Biochemist: A tryptophan sits beside an arginine in a loop at this site on the target, an SGNH hydrolase-type esterase domain-containing protein from Micrococcales. Our binder is a nanobody, numbered sequentially along its chain.

Target: MPAQPSAPQVRVTVYGSCVARDTMDLAGGDRFDVVAYIARQSLLSAGHDAAARFPADAQIDSEFQRRMMTGDFAGNLEQRLAEAAPETDVLLWDLADERHGVHLFDDGGVVTRSIDIVRVPEVVAAVDGARHLPFGTDEHFALWAPRAEHLRDVLTELGLLEKTIVLQVPWALVTTDGKSTPWSMGTSAREANAAYHRYYERLRELGFTIIELQPLGVLADPEHRWGLAPFHYTREVYEEITTRVFAQLDARREGTGQSGGAGESGAGE

Starting nanobody: DVQLQESGGGLVQAGGSLRLSCAASGSIDDFFYVGWWRQAPGKEREFVARINDYGIIYLADSVKGRFTISIDSAENTLALQMNRLKPEDTAVYYCFAFDDERYWGQGTQVTVSS

Here is the predicted structure of the unmutated complex.
């Protein structure tokens, strides 16, 4: 039959930050419709309410940044996922916002140490009494791993687990011009990639579908609009991610639509 | 909360032009993307055009070459220039914005007579 007036879009929920967002911005085209975006939130913050600590008088110019920070202080990840679930065809999850760890309070509250927080003096003051728990430490992973299992259970209950794709994109070791990438917050790409490894392995053990790009094929772009960083990639990286996402969605559709008993999920790599 | 207000709809003969405008209560530059959707009677709402925060423009195939989307940051408005209009373009046109949630305007009627 002749072409349709417009192709249906894939409705995307993003739990993550620059990796998934830049993928959708630079390579998603008109094929993806981002319907929910949960950023600036470590998995450790979910359900660990510190909302009373958020400074109501904070001077935050962006309403988006304000909502992300207040949501993080409230630990609202699971609420946001439940709200998005009816509209979600795929959930893209990246671990970019885990990279700076969290602020732990004595009363059990948890706030993500996001890049946005460090730029707002009133919020910096609000977290001053907390202990910083760095990403990649044994203590961080020991707390994070059970939360990943809990999230799997939540996603299962919401009907989102089979729709979830984890984006495992290593920090780029080199730029397009062959130079080593700079360190980010005192961490090299090599060190970060080593620290992330067990987090992705835990997600693999839990049965998440993971798109893993190999370090050799991943370059940083010195001309990236957010500046040079080991996690600010070339357009080709984002295009590879979208290619693999569509391959996963196509495999899931064929398995679901063709056999009542095939058992093959689009999540199986 | 974000409020979007469309203007510029109306009745026009086939082959004519219209320019739609959308005013936003918050800064239009803060959104992941902004754009236009439309809904003809008895049909589902369909994508027309969007521009993202990188400035990258996407247009539906049915309007490529005829419609242009733009942002005026100084006036804090989004525009849709519609040229060589066809009866098939008859619809309610909705301004749309997204940051972490979806926001819709009230819609403005565009009617293209043959």

Structural biologist: Every structure and change in binding here is computed, not measured.

Biochemist: What does R50→L + Y58→L + F98→I + Y103→E do to the starting nanobody?

Structural biologist: It is predicted to be very damaging, with no reliable pose. Originally, binder R50 and Y58 hydrogen-bond to target backbone, which leucine side chains cannot do, and F98 lies against target V34 through Y37. Binder Y103 only grazes the target. No single edit can be blamed.

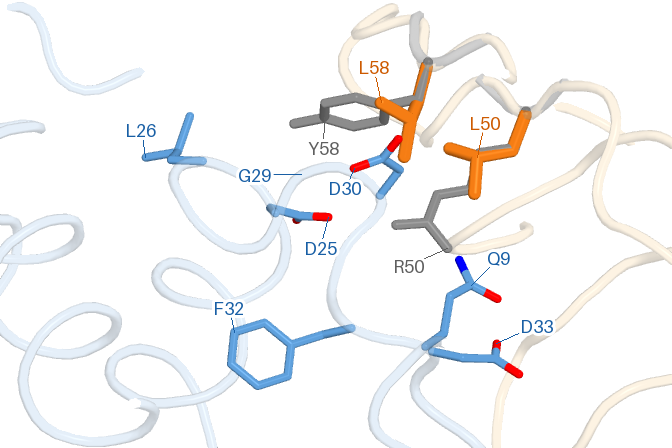
Y58→L and R50→L near target D25, G29 and F32, laid onto the earlier pose, with old side chains gray, new ones orange and target residues blue. Each close-up shows one of several predicted models, with close polar atoms joined by dashes; some don't hold up in repeat predictions, and the text doesn't count them.

Biochemist: And D99→E + R102→F, in CDR3?

Structural biologist: The variant is predicted to bind more weakly. Binder position 99 trades its salt bridge with target R67 for one with R21, while phenylalanine keeps arginine's packing on target V35. Binder R50 gains a salt bridge, but F32 and Y58 lose contacts, so the longer acid may unsettle the fit.

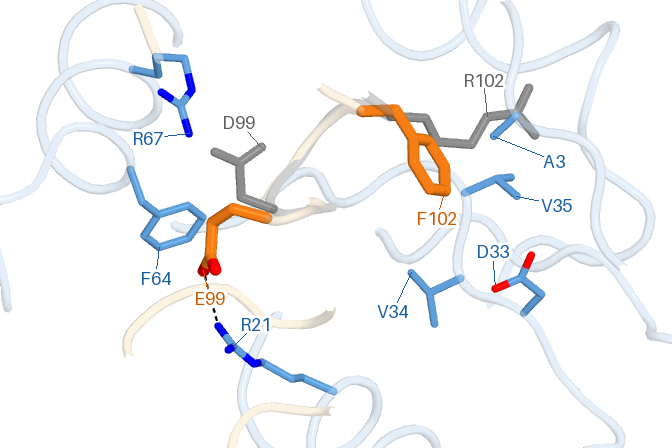
D99→E and R102→F with target R21, V35, F64 and R67.

Biochemist: What about F32→T alone, in CDR1?

Structural biologist: That is predicted to be harmful. The binder's phenylalanine spans target R21 and Y37, whereas threonine reaches only R21. It is probably too small to cover both.

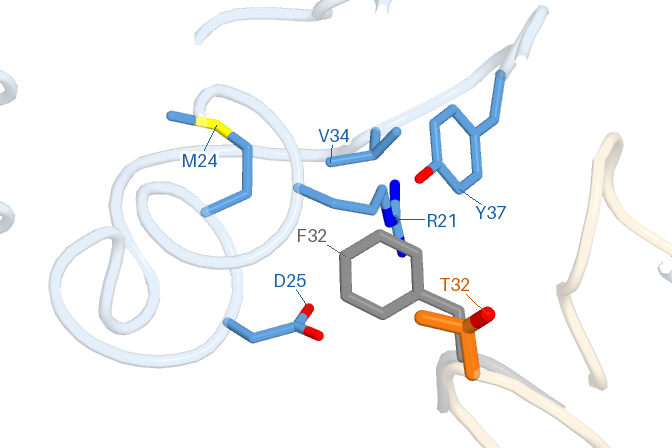
F32→T with target R21 and Y37.

Biochemist: How does Y33→F + Y58→M + F98→Y + D100→S fare?

Structural biologist: Much weaker binding is predicted, and the pose is uncertain. The edits remove two hydrogen-bonding tyrosine hydroxyls and add one at the binder's 98 packing site. Serine also cannot replace binder D100's salt bridges with target R67 and R80, a plausible but unisolated cause.

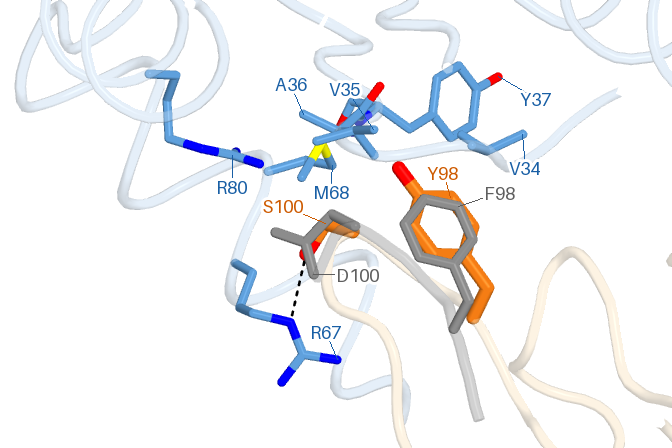
D100→S and F98→Y with target V35, Y37, R67 and R80.

Biochemist: Take D53→W + Y54→V, in CDR2.

Structural biologist: The pair is predicted to be severely harmful, leaving no trustworthy pose. Binder D53 normally pairs with target R21 and R225, while Y54 hydrogen-bonds to target D22 and rests against D25, L26 and R225. Tryptophan may be too bulky, or valine too short and nonpolar.

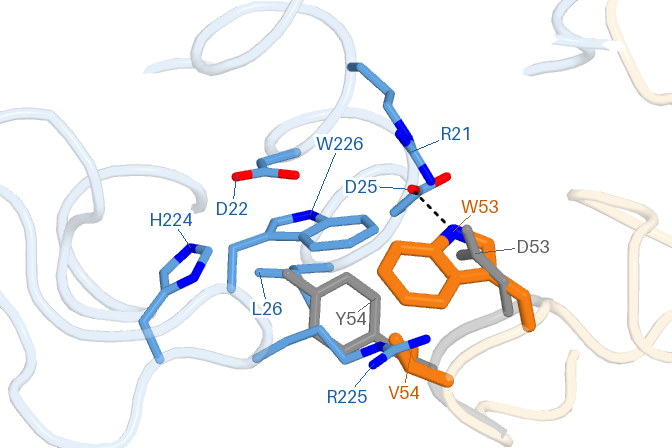
D53→W and Y54→V with target R21, D22, L26 and R225.

Biochemist: And F32→I + Y33→T + D53→S + Y58→D?

Structural biologist: It is predicted to bind more weakly. Isoleucine preserves the packing on target R21 and Y37, but threonine loses the hydrogen bonds to target D33 and V34. Serine drops both salt bridges, keeping the backbone bond to target R225. Aspartate loses the bond to target D25 and sits against D30, where like charges may repel.

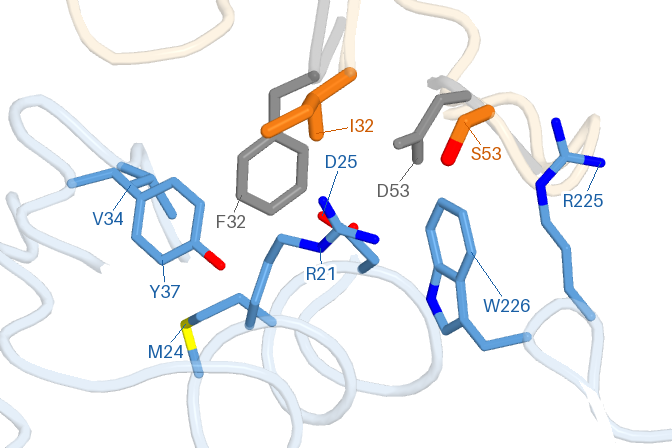
F32→I and D53→S with target R21, Y37 and R225.

Biochemist: What happens with N52→G + Y58→F + D99→W + D100→R?

Structural biologist: Heavy damage is predicted, and no pose is convincing. The CDR2 edits remove the groups that bond to target D25's backbone. CDR3 loses two acids facing target R67 and gains a positive charge, which probably suits that basic patch poorly.

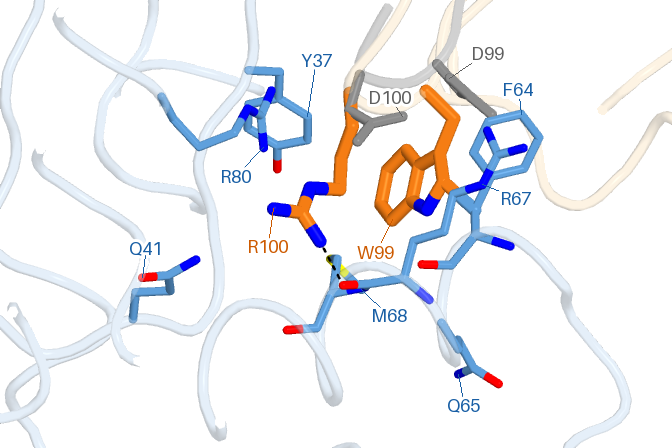
D100→R and D99→W with target F64, R67 and R80.

Biochemist: What about D100→E + R102→L?

Structural biologist: This is predicted to bind far more weakly, without a dependable pose. Binder D100 fits against target F64 and M68 while bridging R67 and R80, so one extra carbon may misplace the charge. Replacing binder R102, which lies on target V35, could also contribute.

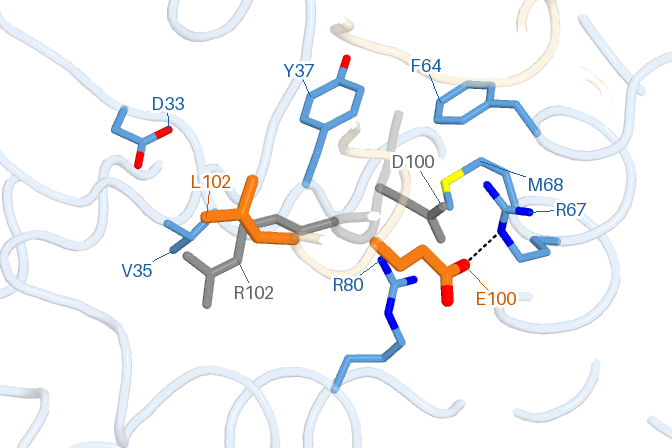
D100→E and R102→L with target V35, R67 and R80.

Biochemist: And N52→K + D99→S?

Structural biologist: That is predicted to be damaging. Lysine bonds to the backbone of target M24 instead of D25, and serine turns the salt bridge with target R67 into a hydrogen bond. Binder D30 gains contacts, but R50 and D53 lose hydrogen bonds, suggesting that the long lysine displaces CDR2.

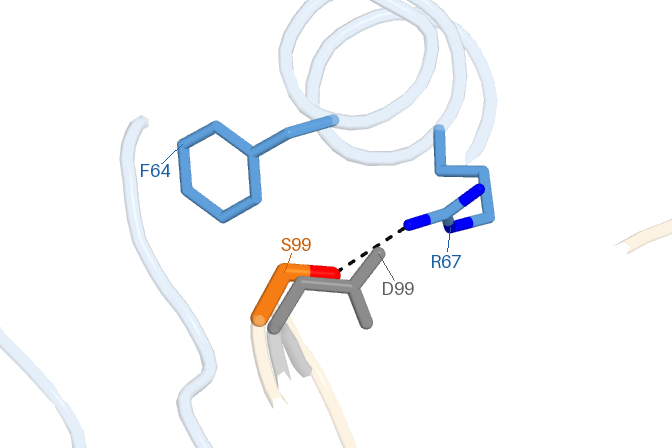
D99→S with target F64 and R67.

Biochemist: How about N52→S + D100→E?

Structural biologist: It is predicted to be very harmful, with the pose unresolved. Serine may fall short of target D25's backbone. Still, glutamate at binder 100 now accompanies a large loss with two different partners, suggesting that length matters there as well as charge.

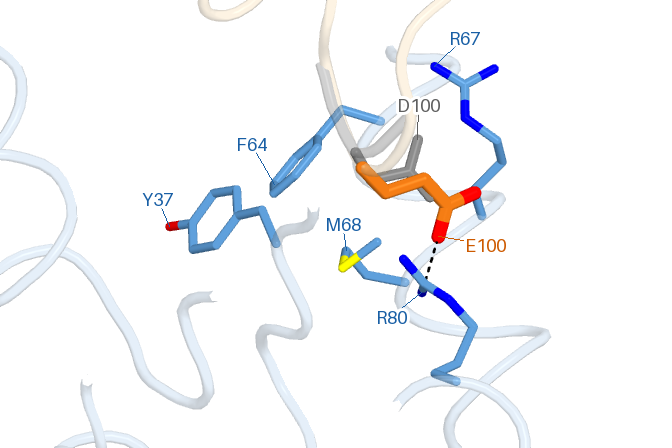
D100→E with target F64, M68, R67 and R80.

Biochemist: What does I56→T + R102→W do?

Structural biologist: The prediction is much weaker binding and no credible pose. Binder I56 makes a hydrophobic contact with target L26 that polar threonine may weaken, and tryptophan may crowd target V35. Those modest contacts don't readily explain so large a loss.

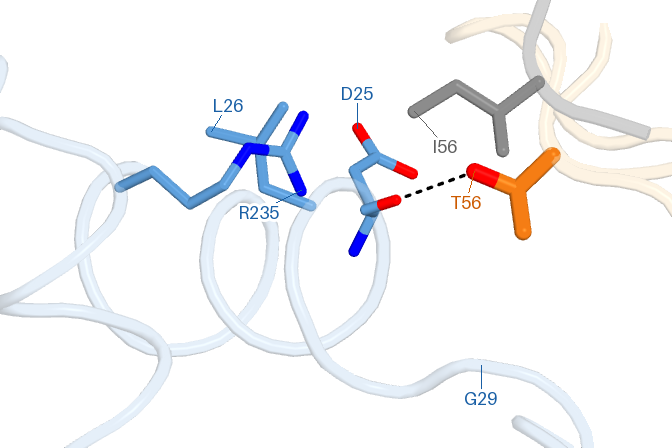
I56→T with target D25, L26 and G29.

Biochemist: And N52→H + L59→R + F98→I + Y103→Q?

Structural biologist: That is predicted to be highly damaging, with no settled pose. Binder L59 and Y103 only brush the target, so suspicion falls on losing N52's bond to target D25, or F98's flat ring against target V34 through Y37.

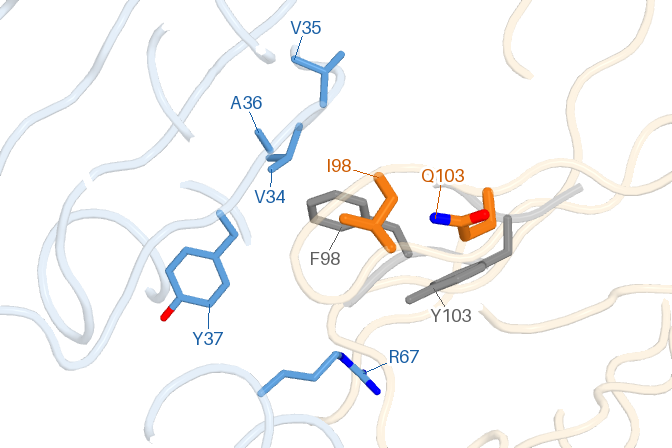
F98→I and Y103→Q with target V34 through Y37 and R67.

Biochemist: What about Y103→F, in CDR3?

Structural biologist: It is predicted to be advantageous and becomes the running best. The binder's tyrosine scarcely meets target R67, whereas phenylalanine packs against it. Removing the hydroxyl may let the ring settle closer. The gain comes despite binder Y58 losing its bond to target D25.

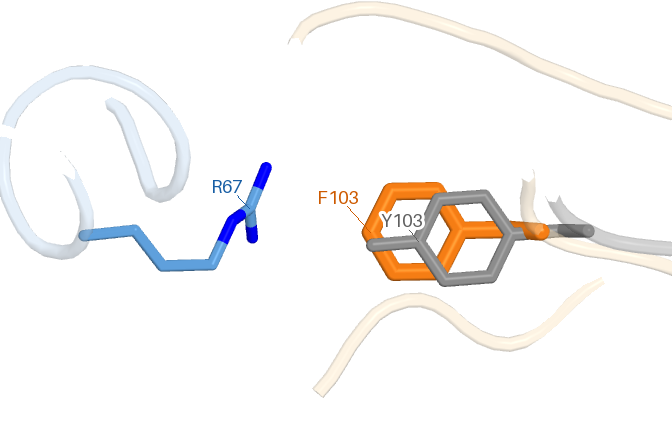
Y103→F with target R67.

Biochemist: On that background, Y58→N + E101→Q?

Structural biologist: The variant is predicted to bind more tightly, so both edits carry forward. Asparagine keeps contact with target D30 but leaves G29, and binder 101 stays peripheral. Binder Y33 loses its bond to target D33 while gaining packing on V34. These contacts don't explain the improvement.

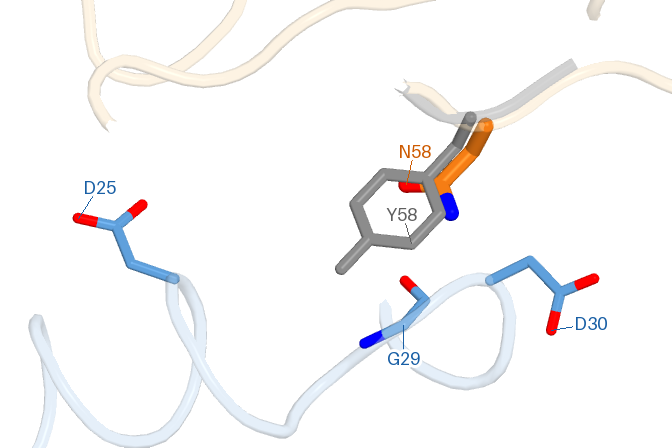
Y58→N with target G29 and D30.

Biochemist: And R50→P + I56→Y + F98→M + D99→G?

Structural biologist: This is predicted to be very damaging, and the nanobody adopts a different pose. Proline cannot make binder R50's bonds to target G29, F32 and D33. It lands by target W226, as does the tyrosine, formerly an isoleucine on L26. Methionine covers less of the target's V34 to Y37 stretch, and glycine loses the R67 salt bridge.

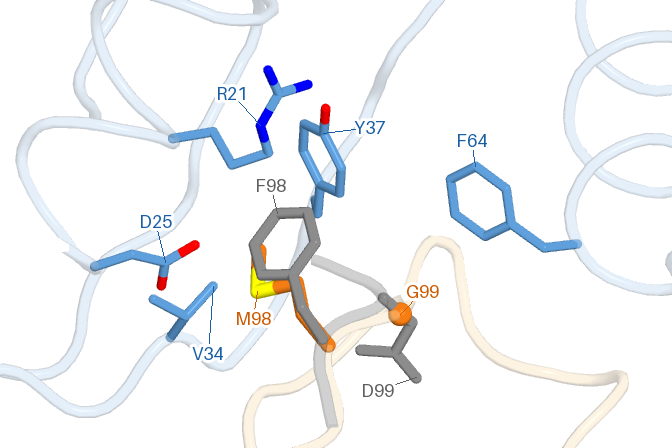
F98→M and D99→G with target V34, Y37 and F64, the old binder laid onto the new pose.

Biochemist: What does Y33→T do alone?

Structural biologist: It is predicted to be tolerated, with little change, so the running best stays. Threonine gives up tyrosine's hydrogen bond and packing at target V34. Binder F32 shifts from target D25 and V34 toward Y37 and F64, which may compensate.

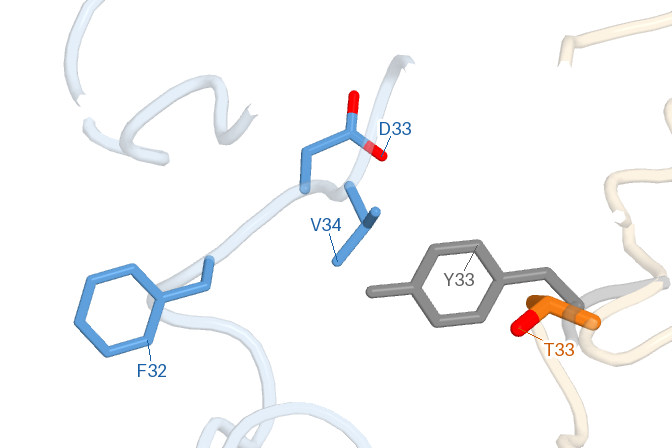
Y33→T with target F32, D33 and V34.

Biochemist: And Y33→T + D53→I + N58→H + D99→Q?

Structural biologist: Together they are predicted to be helpful, and all are kept. Isoleucine forfeits the salt bridges with target R21 and R225, but packs on R225 and W226 and removes an acid near target D25. Histidine adds a bond to target G29's backbone. Glutamine stays on target F64 and hydrogen-bonds to R67 without a charge. Threonine makes little contact and is harmless alone in the predictions, so the gain probably comes from among the other three.

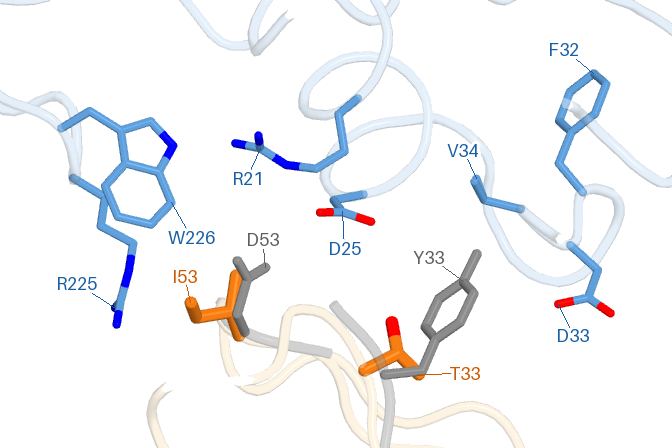
D53→I and Y33→T with target D25, V34, R225 and W226.

Biochemist: Which design is best overall?

Structural biologist: That one, carrying Y33→T + D53→I + Y58→H + D99→Q + E101→Q + Y103→F relative to the start. It is predicted to bind far more tightly, with a confidently modelled interface.

Final nanobody: DVQLQESGGGLVQAGGSLRLSCAASGSIDDFFTVGWWRQAPGKEREFVARINIYGIIHLADSVKGRFTISIDSAENTLALQMNRLKPEDTAVYYCFAFQDQRFWGQGTQVTVSS

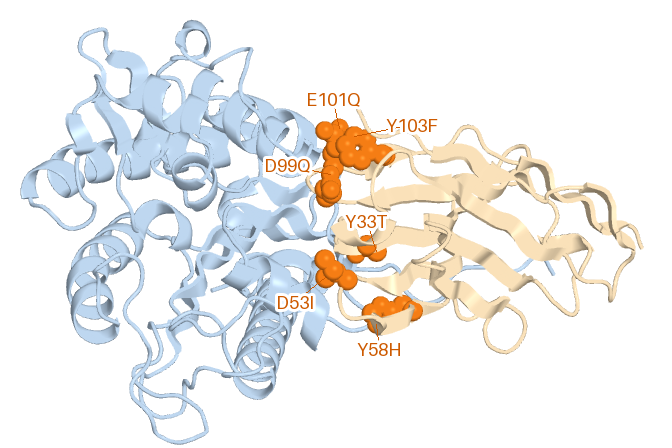
The final complex, target pale blue and binder pale orange, with side chains that differ from the start as orange spheres.

Biochemist: So what does this target want from a binder?

Structural biologist: In CDR3, the predictions favor a short acid at 100 between target R67 and R80, and phenylalanine at 98 along target V34 to Y37. Every variant changing either is predicted to bind far more weakly, though always alongside other edits. Single edits support phenylalanine at binder 103, against target R67, and at binder 32, across target R21 and Y37.

In CDR2, they favor R50, N52 and H58 bonding to target backbone, Y54 bonding to target D22 and W226, and I56 against target L26. Binder R102 pairs with target D33. Not every salt bridge seems necessary: hydrophobic isoleucine at binder 53 and neutral glutamine at 99 both fit the best design, and 33 can be small.

The predictions argue against shrinking binder 32 to threonine and, less directly, against lengthening, neutralizing or reversing the acid at 100, replacing phenylalanine at 98, or stripping hydrogen-bonding groups from 50 and 54.